# Side-chain substitutions in a nanobody against protein adenylyltransferase

The target is a protein adenylyltransferase.

Target sequence: MYVIETLRRHGKEIRERFSVRRMGVFGSYARGDQREGSDVDILVEFDKPTFDNFMDLSIYLKDLLGKEVDLVTPNSLSPYIRPMVEKEVVWCG

Starting nanobody, numbered sequentially along the chain: QVQLVESGGGLVQAGGSLRLSCAASGRTFSKAYMAWFRRAPGKEREFVAAISWDGGSIYYTDSVKGRFTISRDHAKNTVSLQMNSLRPEDTAVYYCAAFEEDEESRGIDISWGQGTRVTVSA

Structure prediction before any mutation:
């Protein structure tokens, strides 16, 4: 199962249920060098960045992908890694 | 910089009680959702409880409803978790977290404490 394809298939539900503006994959799953047990690194921007939307999306993604998810918003990226993340991120919609 | 320091963990017999406390320093406490998470041996970190910045919204995971109470004290910059009727399956490292909503960045800042260990013996 491809993580990026799965997220794209569920894009409308994710945007509507969790008020997501856009979402993308970075890290090992974006580069294709993930190892067994690797967390899926997901960058999300919310139209409505509430505690509920963040937590409910985290739970939804873990269930959808059957994998541990590291859900990150732009302001939690350090300035040292942000350029690399922005360069490699694969947006899913 | 925000720092969160948990206290109140320890060893307790099943059926007993503990009160965890989380002290916040820095600028985020008064405007943040405060939450407790836990990680049991061999398990993934899970949500336990959260309280909104004004105390108007309170959330619990199903397994702790009726036994745990989250509260916050703005004057002391603390959030507490009163844990009653403890069970062996409540054994975990408990983490305090602060969630700061930021509409301008379209995101959430999360600060984590180092955790406090709770062991519930049979």

All structures and binding outcomes here are computed predictions, untested by experiment.

## CDR2 beside target D52

The first variant, Y59L, replaces a CDR2 tyrosine that hydrogen-bonds to target D52. It is predicted to bind about as well as the starting design, which stays in place. Leucine only grazes target F51 and D52, suggesting that the hydrogen bond contributes little in this setting.

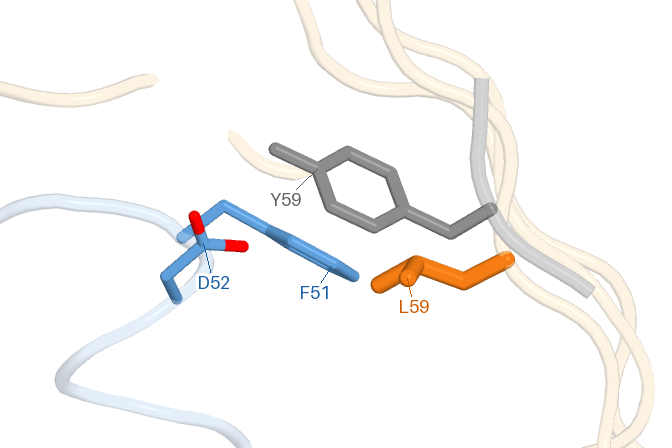
Y59L beside target F51 and D52, with the old side chain in gray, the new one in orange and target residues in blue. Here and below, any dashes link polar atoms that lie close in one sampled model; the text follows the consensus of the predictions, so the two can differ.

## CDR3 along the target surface

G107V adds a branched side chain to a CDR3 glycine that lightly touches target P49, T73 and N75. The variant is a poorer predicted binder and is set aside. Its placement is too uncertain to read contacts from, but the loop may need the small size or backbone freedom of glycine.

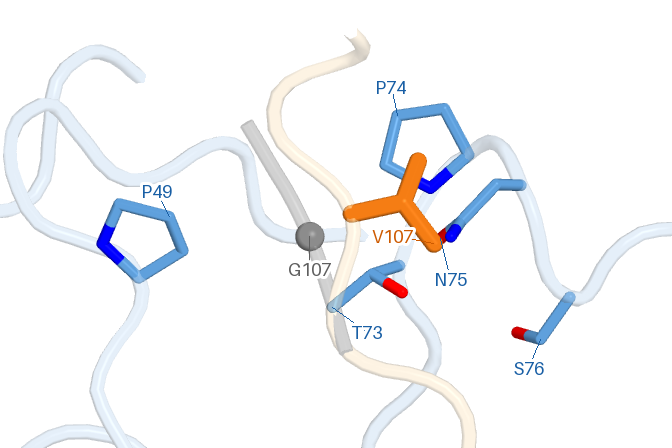
G107V laid onto the earlier design's pose, with target P49, T73, P74, N75 and S76.

E103D shortens a CDR3 glutamate that rests against target P49. Predicted binding worsens, so glutamate stays. No reliable arrangement of the complex emerges. Since the charge is unchanged, the loss of reach is a possible cause.

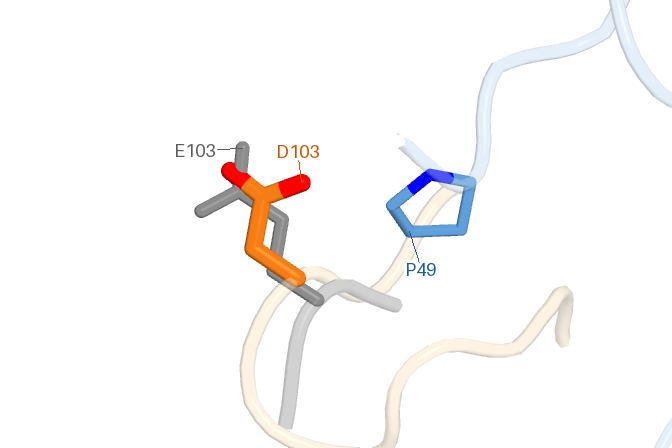
E103D next to target P49.

In CDR3, F99 lies against target F51 and F54, and F99Y adds a hydroxyl to its ring. This variant is predicted to bind worse than the start and is dropped. The hydroxyl may be awkward to accommodate here, although without a dependable model of the complex that remains a guess.

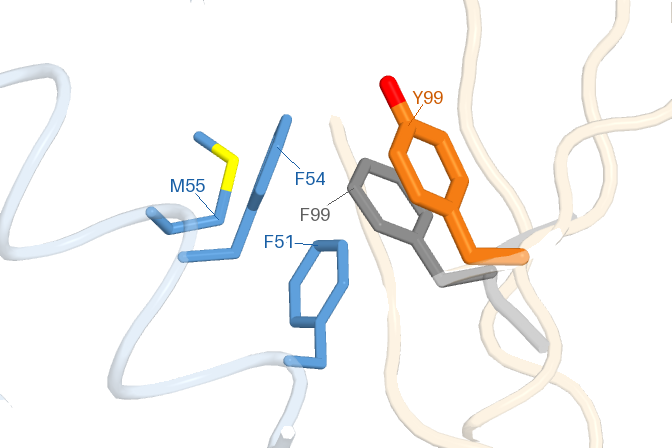
F99Y with target F51, F54 and M55.

R106Y replaces a CDR3 arginine that contacts target R21, E45 and F46 and forms a backbone-to-backbone hydrogen bond with that phenylalanine. The result is a better predicted binder and becomes the best design so far. Tyrosine preserves all these contacts, and it probably helps by removing a positive charge from beside the positive target R21.

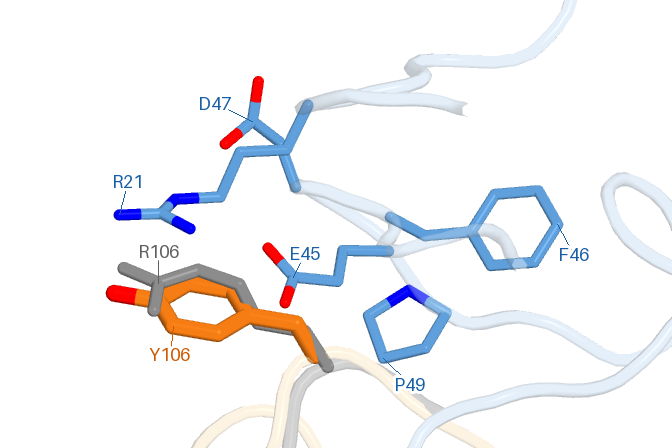
R106Y among target R21, E45, F46, D47 and P49.

## CDR1 facing target F51

Y33G removes a CDR1 ring that presses on target F51. The variant is predicted to bind better, and the substitution is carried forward with R106Y.

Glycine scarcely reaches target F51, but CDR2 engages more fully: binder S52 meets target F51, binder S57 hydrogen-bonds to target D52, and binder Y59 contacts target M55. Binder F37 and E44 lose contact with target M55 and E68, respectively, and binder I108 loses a backbone hydrogen bond to target N75. The bulky tyrosine may have been holding CDR2 away from the target helix.

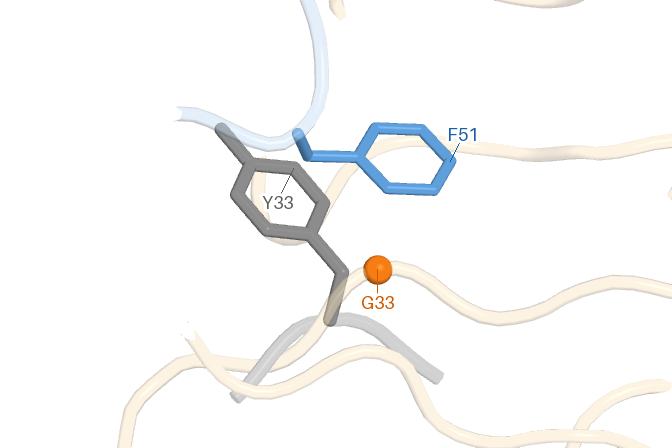
Y33G opposite target F51.

## CDR3 near target N75 and F54

G107L puts leucine at the CDR3 glycine that skims target P49, T73 and N75. It is a far poorer predicted binder than the best design so far and is discarded. Leucine contacts target P74 and N75, and binder D109 gains a hydrogen bond to the latter. However, binder S105 loses its hold on target N75, and binder Y106 separates from target E45, suggesting that the added bulk displaces its neighbors.

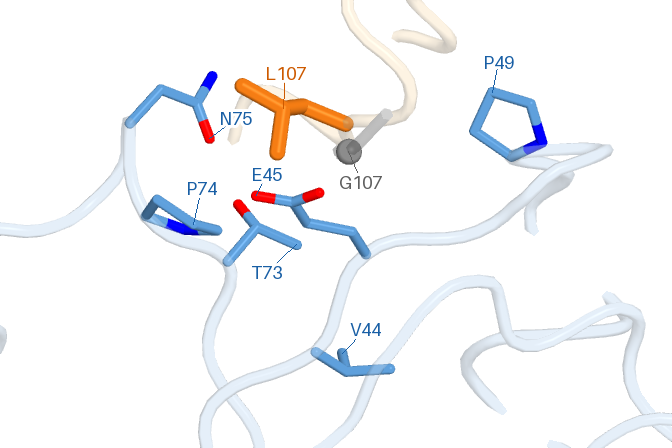
G107L with target V44, E45, P49, T73, P74 and N75.

G107M tries an unbranched side chain at the same lightly touching position. This variant is predicted to bind worse, so glycine remains. Methionine reaches target T73, P74 and N75, and contacts appear elsewhere, yet binder S105 and Y106 suffer the same losses as with leucine. Taken together, valine, leucine and methionine suggest that this part of the loop has little room for bulk.

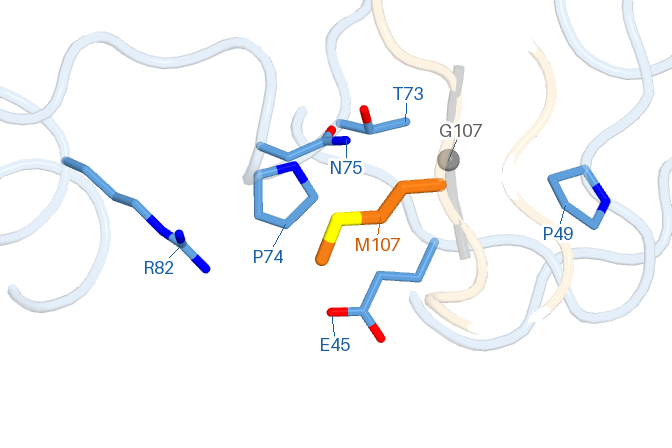
G107M with target E45, P49, T73, P74, N75 and R82.

F99Y returns, now alongside R106Y and Y33G, at the ring that contacts target F51 and F54. Predicted binding is essentially unchanged, and phenylalanine is retained. Tyrosine keeps both partners. The contrast with the earlier F99Y variant suggests that tolerance for the hydroxyl depends on the surrounding binder residues.

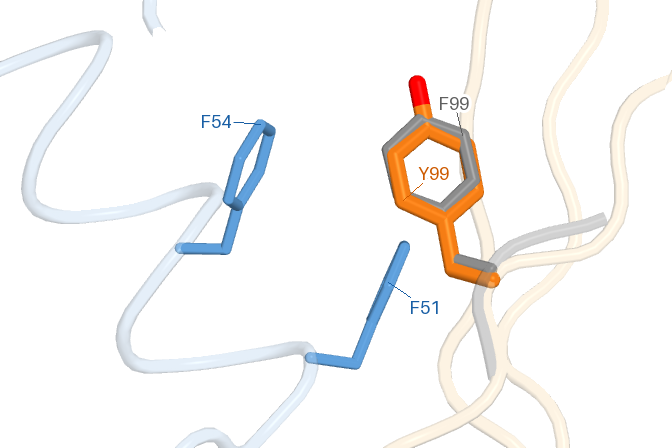
F99Y against target F51 and F54.

## CDR2 along the target helix

Binder Y59 now lies across target F51, M55 and I59 and hydrogen-bonds to target D52 and D56. Y59S trades it for a small side chain that still carries a hydroxyl. The variant is predicted to bind far worse and is not kept. Serine makes no lasting target contact, presumably because it is too short. The tyrosine seems to have a larger role since Y33G, although leucine and serine are not compared in the same background.

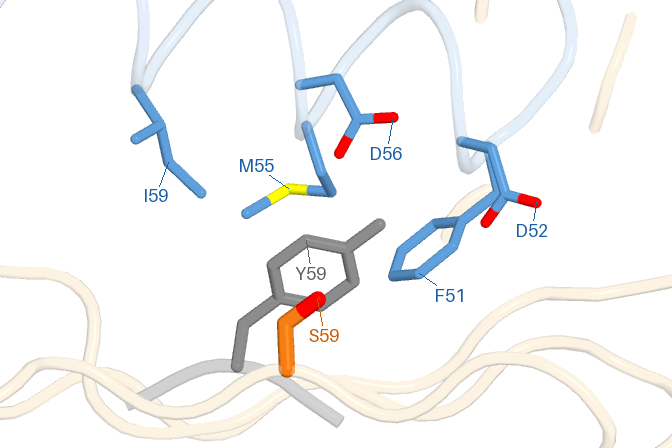
Y59S with target F51, D52, M55, D56 and I59.

## CDR3 and CDR1 around the target's nonpolar patch

I108N places a polar amide in CDR3 where isoleucine nestles against target P49 and F54, with backbone hydrogen bonds to target T73 and S76. A much poorer predicted binder results, and isoleucine stays. Of those contacts, asparagine retains only the bond to target T73, while binder E101 loses its hydrogen bond to the backbone of target F51. New bonds from binder D102 and D109 to target N75 apparently cannot replace the nonpolar packing.

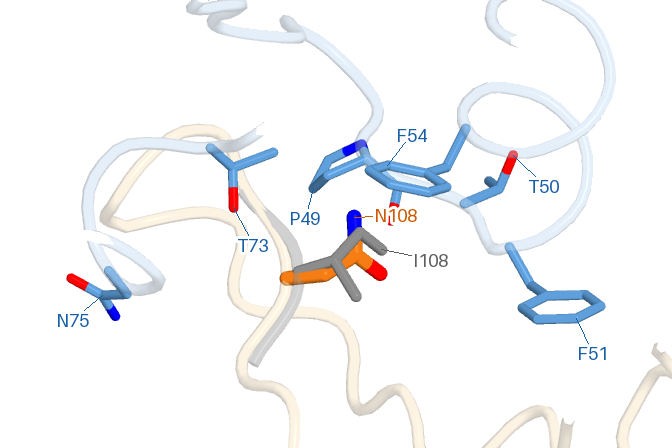
I108N with target P49, T50, F51, F54, T73 and N75.

I108A trims the same side chain, which touches target P49 and F54, to a methyl group. This too is predicted to bind far worse and is dropped. Alanine has backbone hydrogen bonds to target T73 and N75, but the packing disappears, as does the bond from binder E101 to target F51. Both variants point to a need for nonpolar bulk at this position.

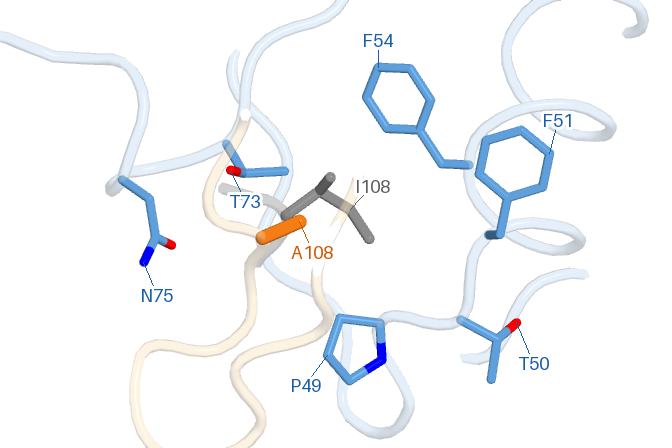
I108A with target P49, T50, F51, F54, T73 and N75.

F99M exchanges the CDR3 ring facing target F51 and F54 for a flexible chain. The variant is a better predicted binder and takes over as the best design so far. Methionine keeps both aromatic partners. Binder Y59 adds packing against target D56, and binder D102 and D109 hydrogen-bond to target N75, although binder S105 packs there no longer. A slimmer side chain may let the surrounding loops settle more comfortably.

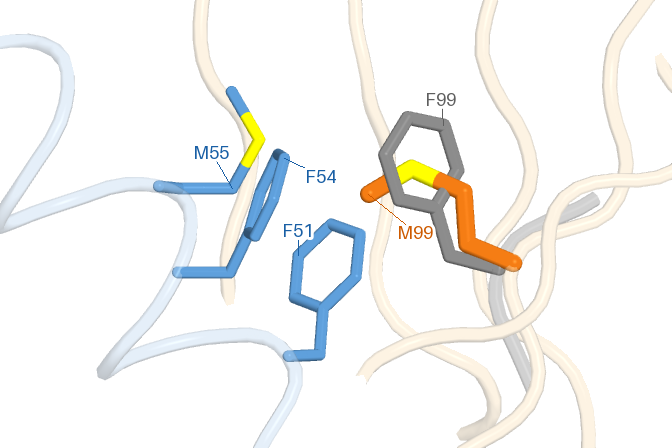
F99M beside target F51, F54 and M55.

M99L substitutes a branched chain for the methionine now touching target F51 and F54. The two designs are predicted to bind about equally, so methionine is retained. Leucine meets the same rings, and framework E44 of the binder gains a contact with target D39. Either aliphatic side chain appears to fit.

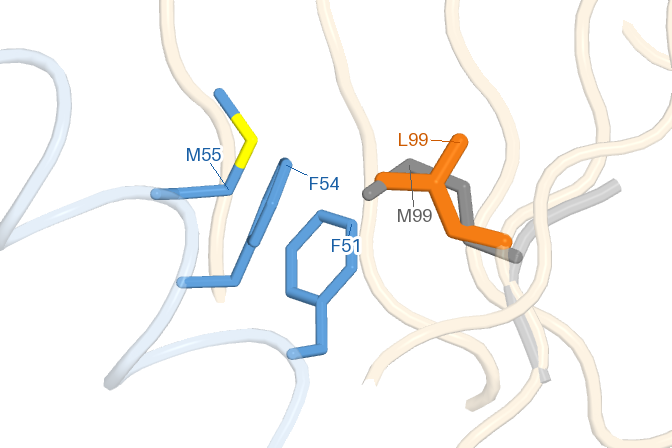
M99L beside target F51, F54 and M55.

In CDR1, M34F enlarges a residue that only brushes target F51. Predicted binding hardly moves, and the substitution is not adopted. Phenylalanine is just as marginal a contact, probably because this side chain points mainly into the nanobody.

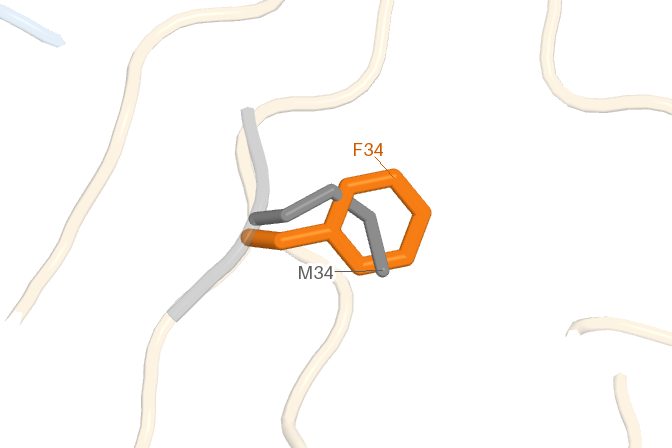
M34F, with no target residue near enough to be drawn.

I110F introduces a ring at a CDR3 position with no persistent target contact. The variant is predicted to bind better and becomes the best design so far. Phenylalanine reaches target F54, and it likely extends the nonpolar interface across a gap that isoleucine cannot span.

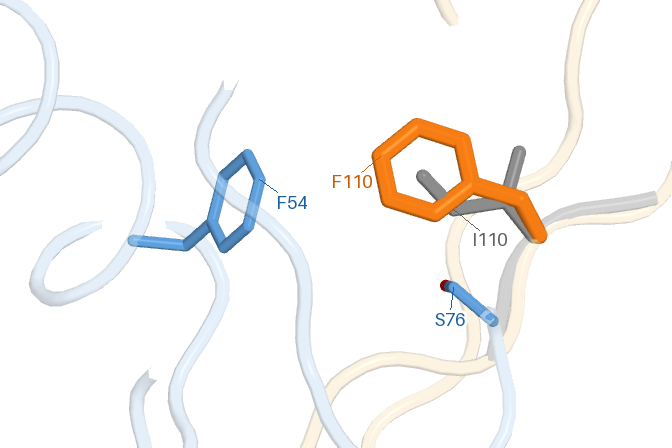
I110F with target F54 and S76.

M99F restores the original ring where binder M99 now contacts target F51, F54 and M55. It gives a far poorer predicted binder, so methionine stays. Phenylalanine touches the same residues, and the contacts alone do not explain the drop. One possibility is that rings at binder positions 99 and 110 compete for space near target F54.

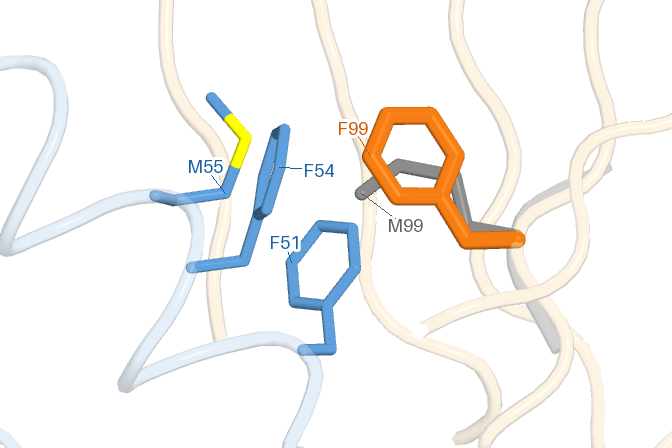
M99F with target F51, F54 and M55.

## CDR3 opposite target N75

D109P replaces a CDR3 aspartate that hydrogen-bonds to target N75. The variant is predicted to bind much worse and is set aside. Proline touches target N75 but loses the hydrogen bond. Its constrained backbone may also strain the loop between binder I108 and F110.

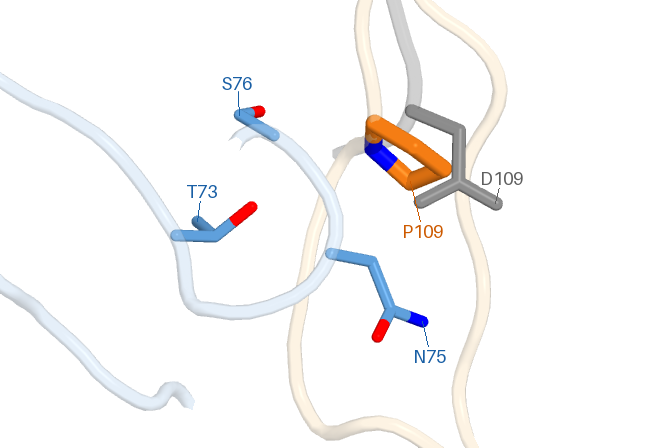
D109P near target T73, N75 and S76.

## The whole interface

The best design overall combines Y33G, F99M, R106Y and I110F. It is a far better predicted binder than the start, and its interface is modelled with confidence.

Final sequence: QVQLVESGGGLVQAGGSLRLSCAASGRTFSKAGMAWFRRAPGKEREFVAAISWDGGSIYYTDSVKGRFTISRDHAKNTVSLQMNSLRPEDTAVYYCAAMEEDEESYGIDFSWGQGTRVTVSA

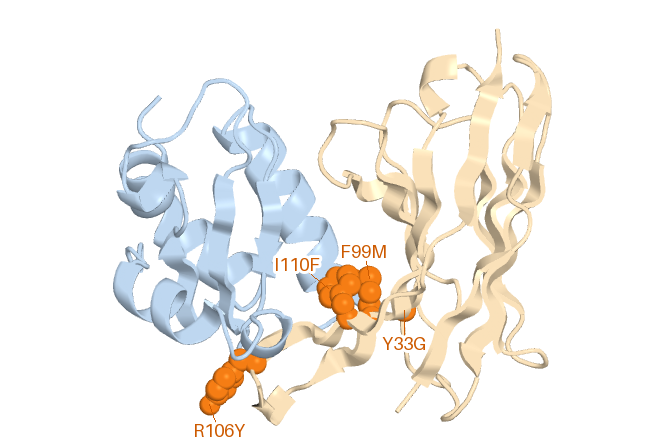
The final complex, with the target in pale blue, the binder in pale orange and side chains that differ from the start as orange spheres.

The predictions favor a binder that covers target P49, F51, F54 and M55 with well-fitted nonpolar side chains. In CDR3, that means methionine or leucine at 99, the bulk of isoleucine at 108 and an aromatic ring at 110. In CDR2, tyrosine at 59 both lies along the target helix and hydrogen-bonds to target D52 and D56, an arrangement that appears with glycine at binder position 33.

Around this patch, the predictions favor a neutral tyrosine at binder position 106 beside target R21, the length of glutamate at 103, and aspartate at 109 within reach of target N75. The binder features to avoid are a positive charge at 106, bulky replacements for G107, small or polar residues at 108, serine at 59, proline at 109 and, in the final setting, phenylalanine at 99.